Engineer: The target is the YgaB-like protein from Caldibacillus debilis: MEDPKHTLAYIRSELLRIETMAGTLSAIEKEHFHQLNRFDQRELADLAVEEQNAARQLNAIRTICLSLSQKIGEMLQEEAGSGTSERRNHEAVH

The starting nanobody, numbered sequentially along its chain, is: QVQLQESGGGLVQAGGSLRLSCAASGNIYSIAVMGWYRQAPGKEREFVAAISLLGSTRYADSVKGRFTISRDNAKNTVYLQMNSLKPEDTAVYYCASFVFRYWGQGTQVTVSS

Analyst: All structures and outcomes here are computed rather than measured, so real binding may differ.

Engineer: What happens with binder Arg58 to Phe in CDR2 and Arg101 to Asn in CDR3?

Analyst: Computed binding goes down sharply, and the mutant has no reliable placement. Arg58 forms salt bridges with target Asp46 and Glu50, which Phe cannot replace. That may outweigh any relief from removing the positive charge near target Arg38, though the substitutions aren't separated.

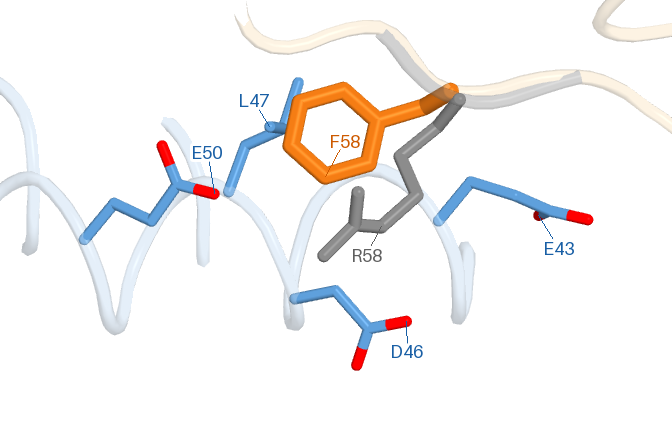
Arg58 to Phe, overlaid on the earlier pose near target Asp46 and Glu50, with the old side chain gray, the new orange and target residues blue. Here and below, any dashes link polar atoms that lie close in one sampled model; some don't hold up in repeat predictions, and the text doesn't count them.

Engineer: And Ile31 to Phe with Val33 to Trp, in CDR1?

Analyst: The calculation strongly disfavors them and finds no convincing complex. Ile31 has no steady contact, while Val33 rests on target Leu36, where Trp may be too bulky.

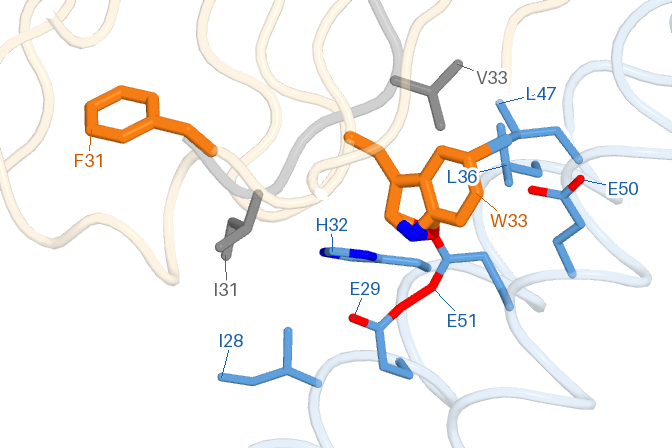
Val33 to Trp and Ile31 to Phe, with target His32, Leu36 and Leu47.

Engineer: What about Ala32 to Gly in CDR1 and Leu54 to Phe in CDR2?

Analyst: This is predicted to boost binding and becomes the working design. Position 32 still grazes target His32, but Phe54 lies against target Glu50 and Ala54, where Leu had no stable contact. Target Glu50 also trades its salt bridge with binder Arg58 for a hydrogen bond from binder Ser52. The ring's broad surface plausibly helps, though Gly32 may contribute.

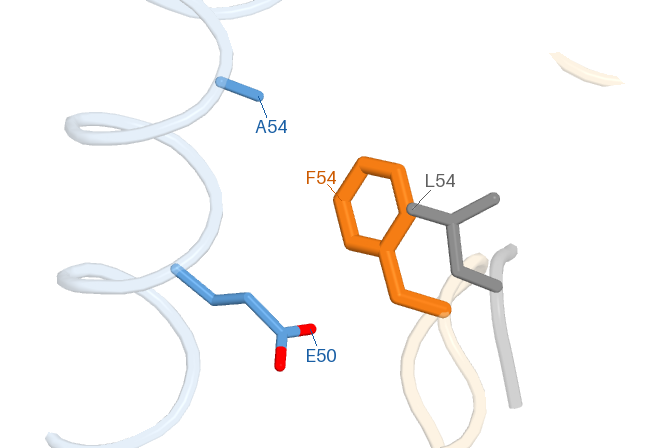
Leu54 to Phe, with target Glu50 and Ala54.

Engineer: How do Ser56 to Val in CDR2 and Phe98 to Gly in CDR3 fare?

Analyst: Computed binding goes down. Val56 touches target Leu47 and Glu50 but cannot keep serine's hydrogen bond to Glu50, which also loses binder Ser52 and Phe54. Binder Phe100 takes over Phe98's place on target Phe39 and Leu44, so the disruption around Glu50 seems the likelier cost.

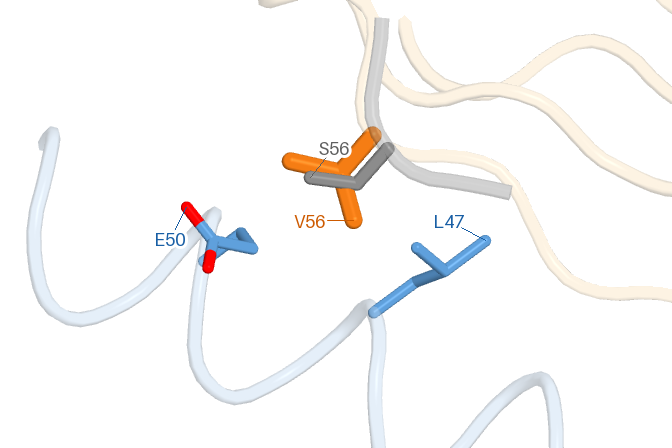
Ser56 to Val, with target Leu47 and Glu50.

Engineer: Suppose CDR3 takes Phe98 to Tyr and Val99 to Leu?

Analyst: That is computed to be unfavorable. Tyr98 keeps the contacts with target Phe39 and Leu44, while Leu99 retains target His32 and Gln35 but loses Leu36. That loss, or a hydroxyl in greasy surroundings, could be responsible.

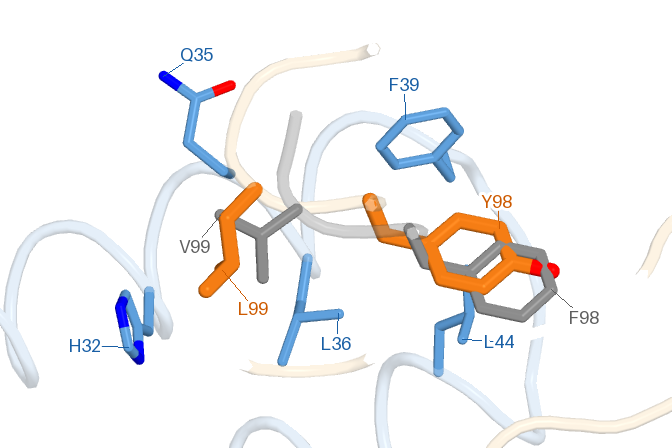
Phe98 to Tyr and Val99 to Leu, with target His32, Leu36, Phe39 and Leu44.

Engineer: What of Tyr29 to Met in CDR1 with Arg58 to Thr?

Analyst: They are predicted to be tolerated, without gain, so the working design stays. Met29 loses tyrosine's close fit on target Leu25 and the backbone hydrogen bond to target His32. Thr58 gives up the salt bridge to target Asp46 but hydrogen bonds to the backbone of target Glu43, perhaps compensating.

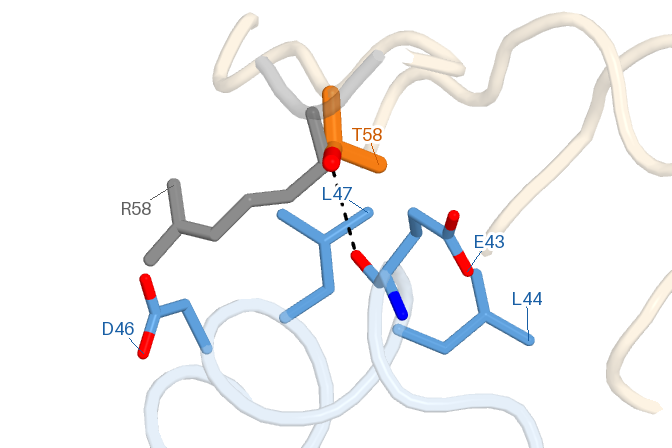
Arg58 to Thr, with target Glu43, Asp46 and Leu47.

Engineer: And Tyr29 to Leu with Val33 to Ile?

Analyst: This mutant is predicted to diminish binding. Leu29 lets go of target Leu25 and His32, while Ile33 extends from target Leu36 to Leu47 and Glu51. The added contact apparently fails to cover the loss, or Ile itself fits poorly.

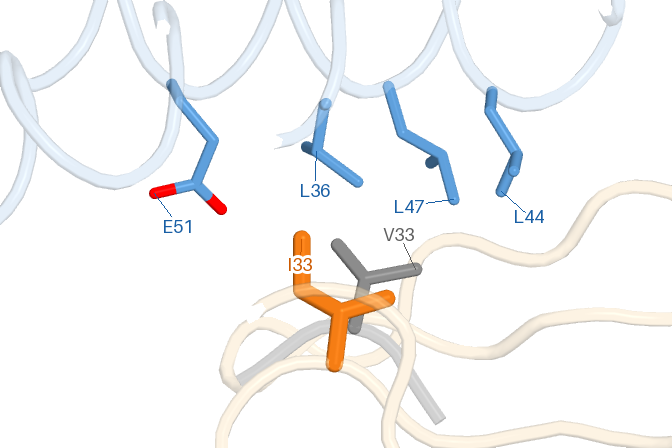
Val33 to Ile, with target Leu36, Leu47 and Glu51.

Engineer: How about Tyr29 to Phe with Ala50 to Leu in CDR2?

Analyst: Computed binding goes down steeply. Phe29 preserves tyrosine's contacts. Leu50 presses on target Glu43, Leu44 and Leu47, where Ala hardly reached, and binder Phe47 and Arg58 lose their packing on target Leu44 and Asp46, respectively. This suggests that Leu crowds its neighbors.

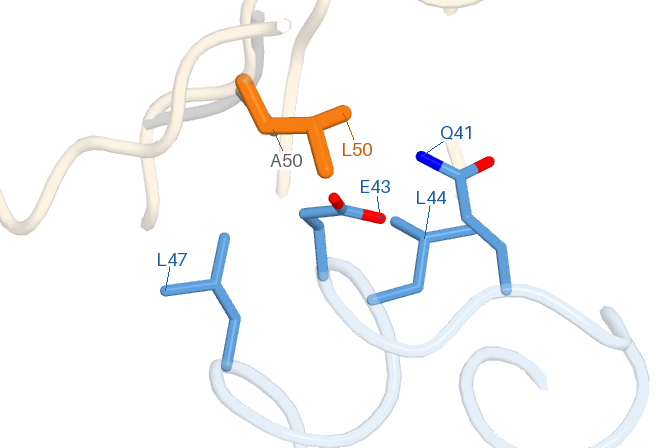
Ala50 to Leu, with target Glu43, Leu44 and Leu47.

Engineer: What do Tyr59 to Lys in CDR2 and Phe100 to Val in CDR3 do?

Analyst: Computed binding is essentially unchanged, and neither is kept. Both positions are peripheral in this pose: residue 59 skims target Glu43 either way, and Val100 loses only a faint touch on target His32.

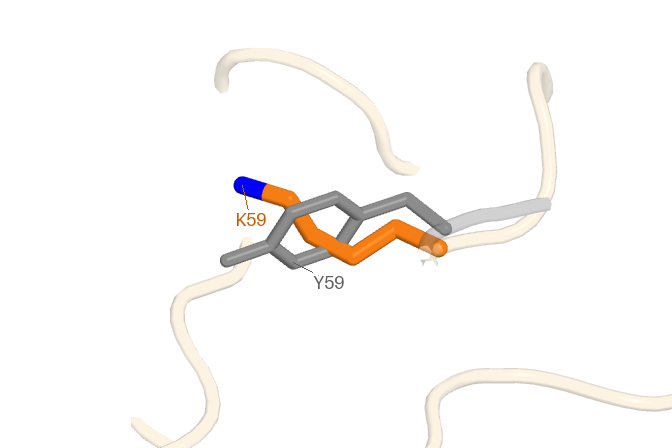
Tyr59 to Lys, with no target residue close enough to draw.

Engineer: And Phe98 to Gly with Val99 to Gly?

Analyst: The calculation favors this mutant, making it the working design. The glycines only brush the target, but binder Phe100 now covers target Leu36, Phe39 and Leu44, previously held by the removed side chains. Binder Val33 gains target Leu47 and Glu51, including a backbone hydrogen bond to Glu51. A smaller, more flexible CDR3 may let the nanobody settle closer.

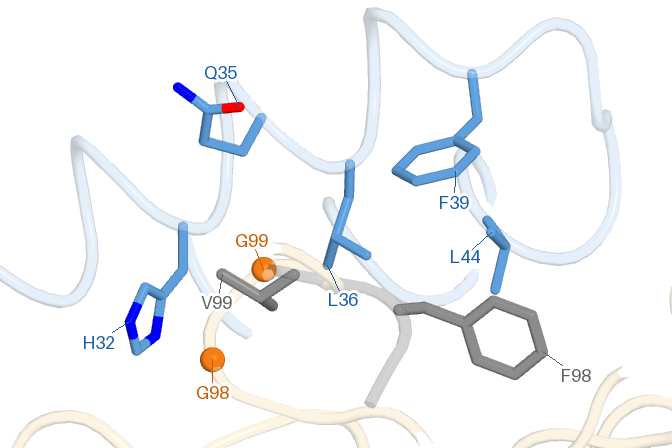
Phe98 to Gly and Val99 to Gly, with target His32, Leu36, Phe39 and Leu44.

Engineer: What follows from Gly99 to Arg and Phe100 to Tyr?

Analyst: They are predicted to be very damaging, leaving no dependable pose. Arg puts bulk and charge where Gly skims the target helix around His32 and Gln35, and Tyr brings a hydroxyl to Phe100's hydrophobic patch. Either could spoil the fit.

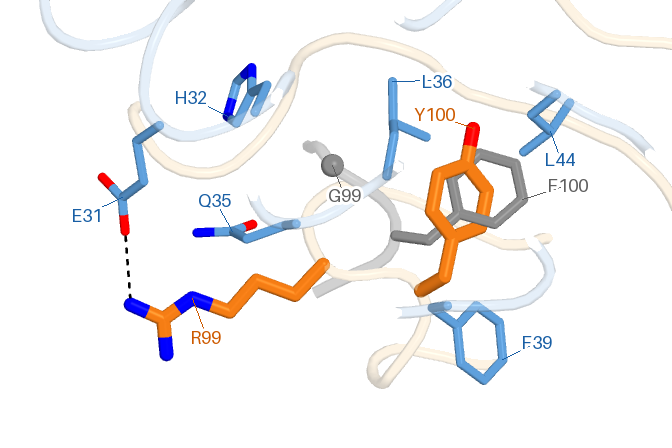
Gly99 to Arg and Phe100 to Tyr, with target Gln35, Leu36, Phe39 and Leu44.

Engineer: How about Met34 to Val in CDR1 with Gly99 to Tyr?

Analyst: The pair is computed to be highly unfavorable. Residue 34 makes no steady contact either way. Tyr99 hydrogen bonds to target His32 and lies against Gln35 and Leu36, yet binder Val33 loses target Leu47 and Glu51. The ring may prop the surfaces apart.

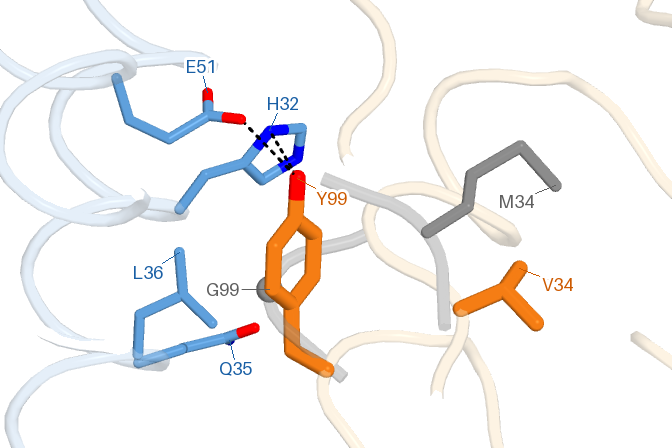
Gly99 to Tyr and Met34 to Val, with target His32, Gln35, Leu36 and Glu51.

Engineer: And Val33 to Glu with Gly99 to Ser?

Analyst: Computed binding goes far down, with no trustworthy placement. Glu would put a negative charge beside target Leu36, Leu47 and Glu51, probably a poor match for both leucines and an acid. Ser99 may also take up needed room.

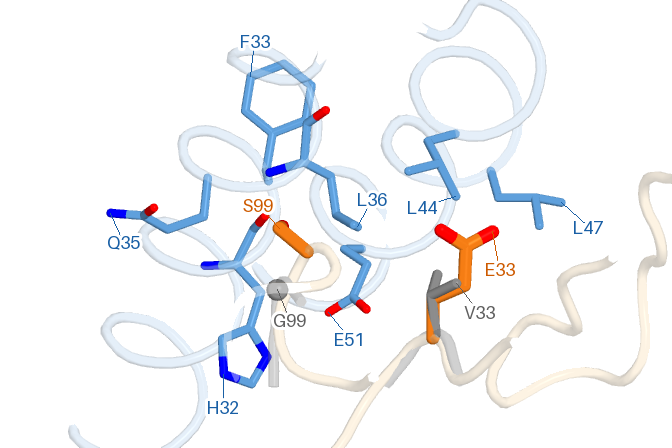
Val33 to Glu and Gly99 to Ser, overlaid on the earlier pose with target His32, Leu36, Leu47 and Glu51.

Engineer: What about Gly32 to Ser and Phe100 to Leu?

Analyst: They are heavily disfavored by the calculation. Ser32 meets target His32, whereas Gly grazed target Glu51. Leu100 keeps target Phe39 and Leu44 but misses Leu36. Binder Val33 also loses target Glu51, and binder Tyr37 loses target Leu44, suggesting a wider shift in seating.

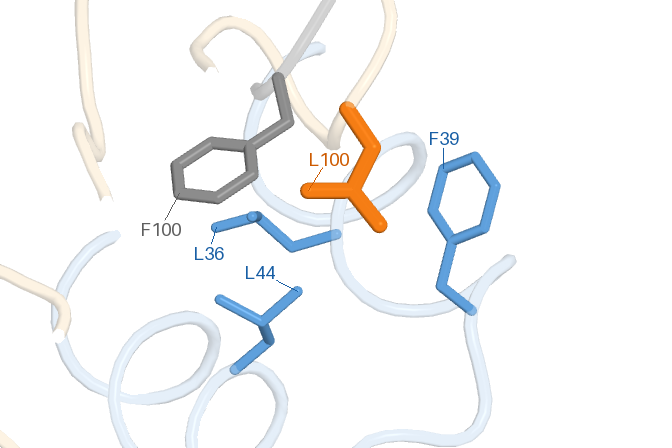
Phe100 to Leu, with target Leu36, Phe39 and Leu44.

Engineer: Suppose the substitutions are Gly98 to Gln and Gly99 to Asn?

Analyst: These are predicted to diminish binding greatly. Gln98 hardly reaches the target, while Asn99 nestles against target His32, Gln35 and Leu36, hydrogen bonding to Gln35. Binder Val33 and Tyr37 again lose target Glu51 and Leu44, so local gains seem to cost the fit elsewhere.

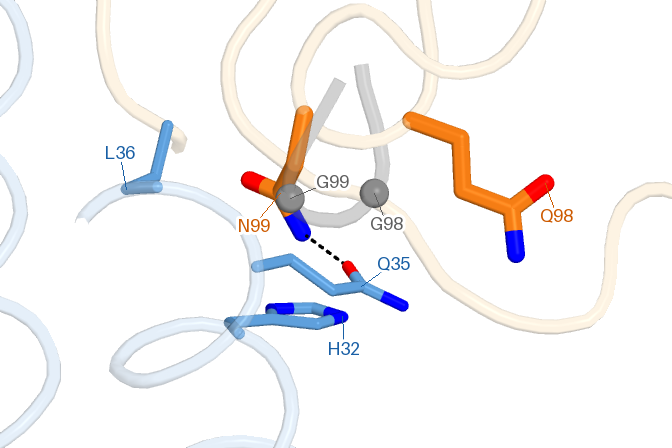
Gly98 to Gln and Gly99 to Asn, with target His32, Gln35 and Leu36.

Engineer: How do Ile28 to Thr and Ser30 to Asn fare, in CDR1?

Analyst: Computed binding goes up, and this becomes the working design. Neither original residue has a steady contact, nor does Thr28. Asn30 gains a backbone hydrogen bond with target His32, while binder Arg101 loses a salt bridge to target Glu31. The new bond may help, but neither substitution is isolated.

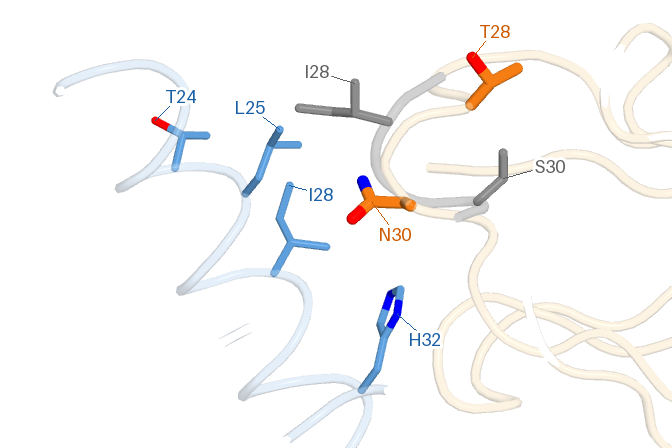
Ser30 to Asn and Ile28 to Thr, with target Leu25, Ile28 and His32.

Engineer: And Val33 to Tyr with Phe54 to Trp?

Analyst: That is predicted to be severely damaging, and no credible complex emerges. Val33 fits among target Leu36, Leu47 and Glu51, and Phe54 against target Glu50 and Ala54. The larger rings may overfill either site.

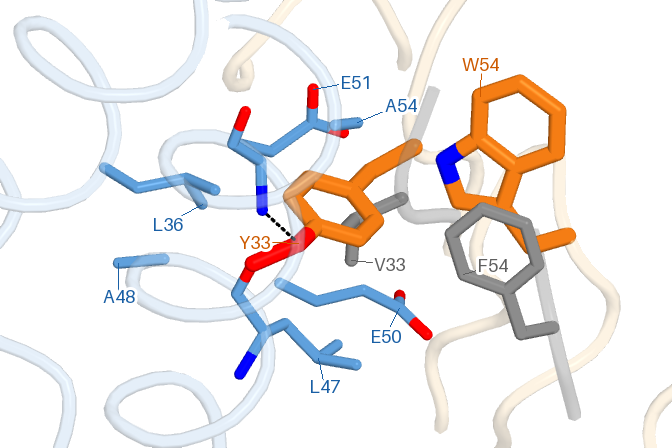
Val33 to Tyr and Phe54 to Trp, with target Leu36, Leu47, Glu50, Glu51 and Ala54.

Engineer: Which design comes out best overall?

Analyst: The one carrying Ile28 to Thr, Ser30 to Asn, Ala32 to Gly, Leu54 to Phe, Phe98 to Gly and Val99 to Gly. Its computed binding is far above the start's, with a confidently predicted interface: QVQLQESGGGLVQAGGSLRLSCAASGNTYNIGVMGWYRQAPGKEREFVAAISLFGSTRYADSVKGRFTISRDNAKNTVYLQMNSLKPEDTAVYYCASGGFRYWGQGTQVTVSS

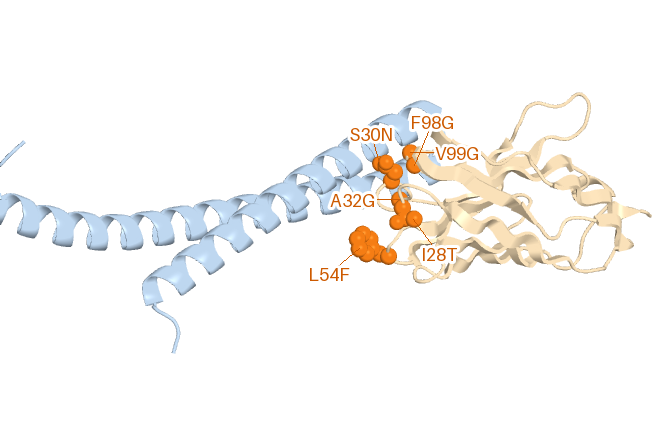
The final complex, target pale blue and binder pale orange, with side chains that differ from the start as orange spheres.

Engineer: What does this target want from a binder?

Analyst: The predictions favor hydrophobic cover for target Leu36, Phe39, Leu44 and Leu47, supplied by the binder's compact Val33 and aromatic Phe100, with framework Tyr37, Phe47 and Trp103 alongside. Target Glu50 suits hydrogen bonds from binder Ser52 and Ser56, with Phe54 beside it. Binder Arg58 pairs with target Asp46, though a mutant with Thr there is tolerated, and binder Tyr29 and Asn30 hold target Leu25 and His32.

They also favor small residues on the binder: Ala50, and Gly at 32, 98 and 99. Since substitutions come in pairs, individual blame is inferred, but the pattern argues against bulk or charge at 33, a larger residue at 50, losing the hydroxyl at 56, and refilling the glycine positions, even when that adds local contacts.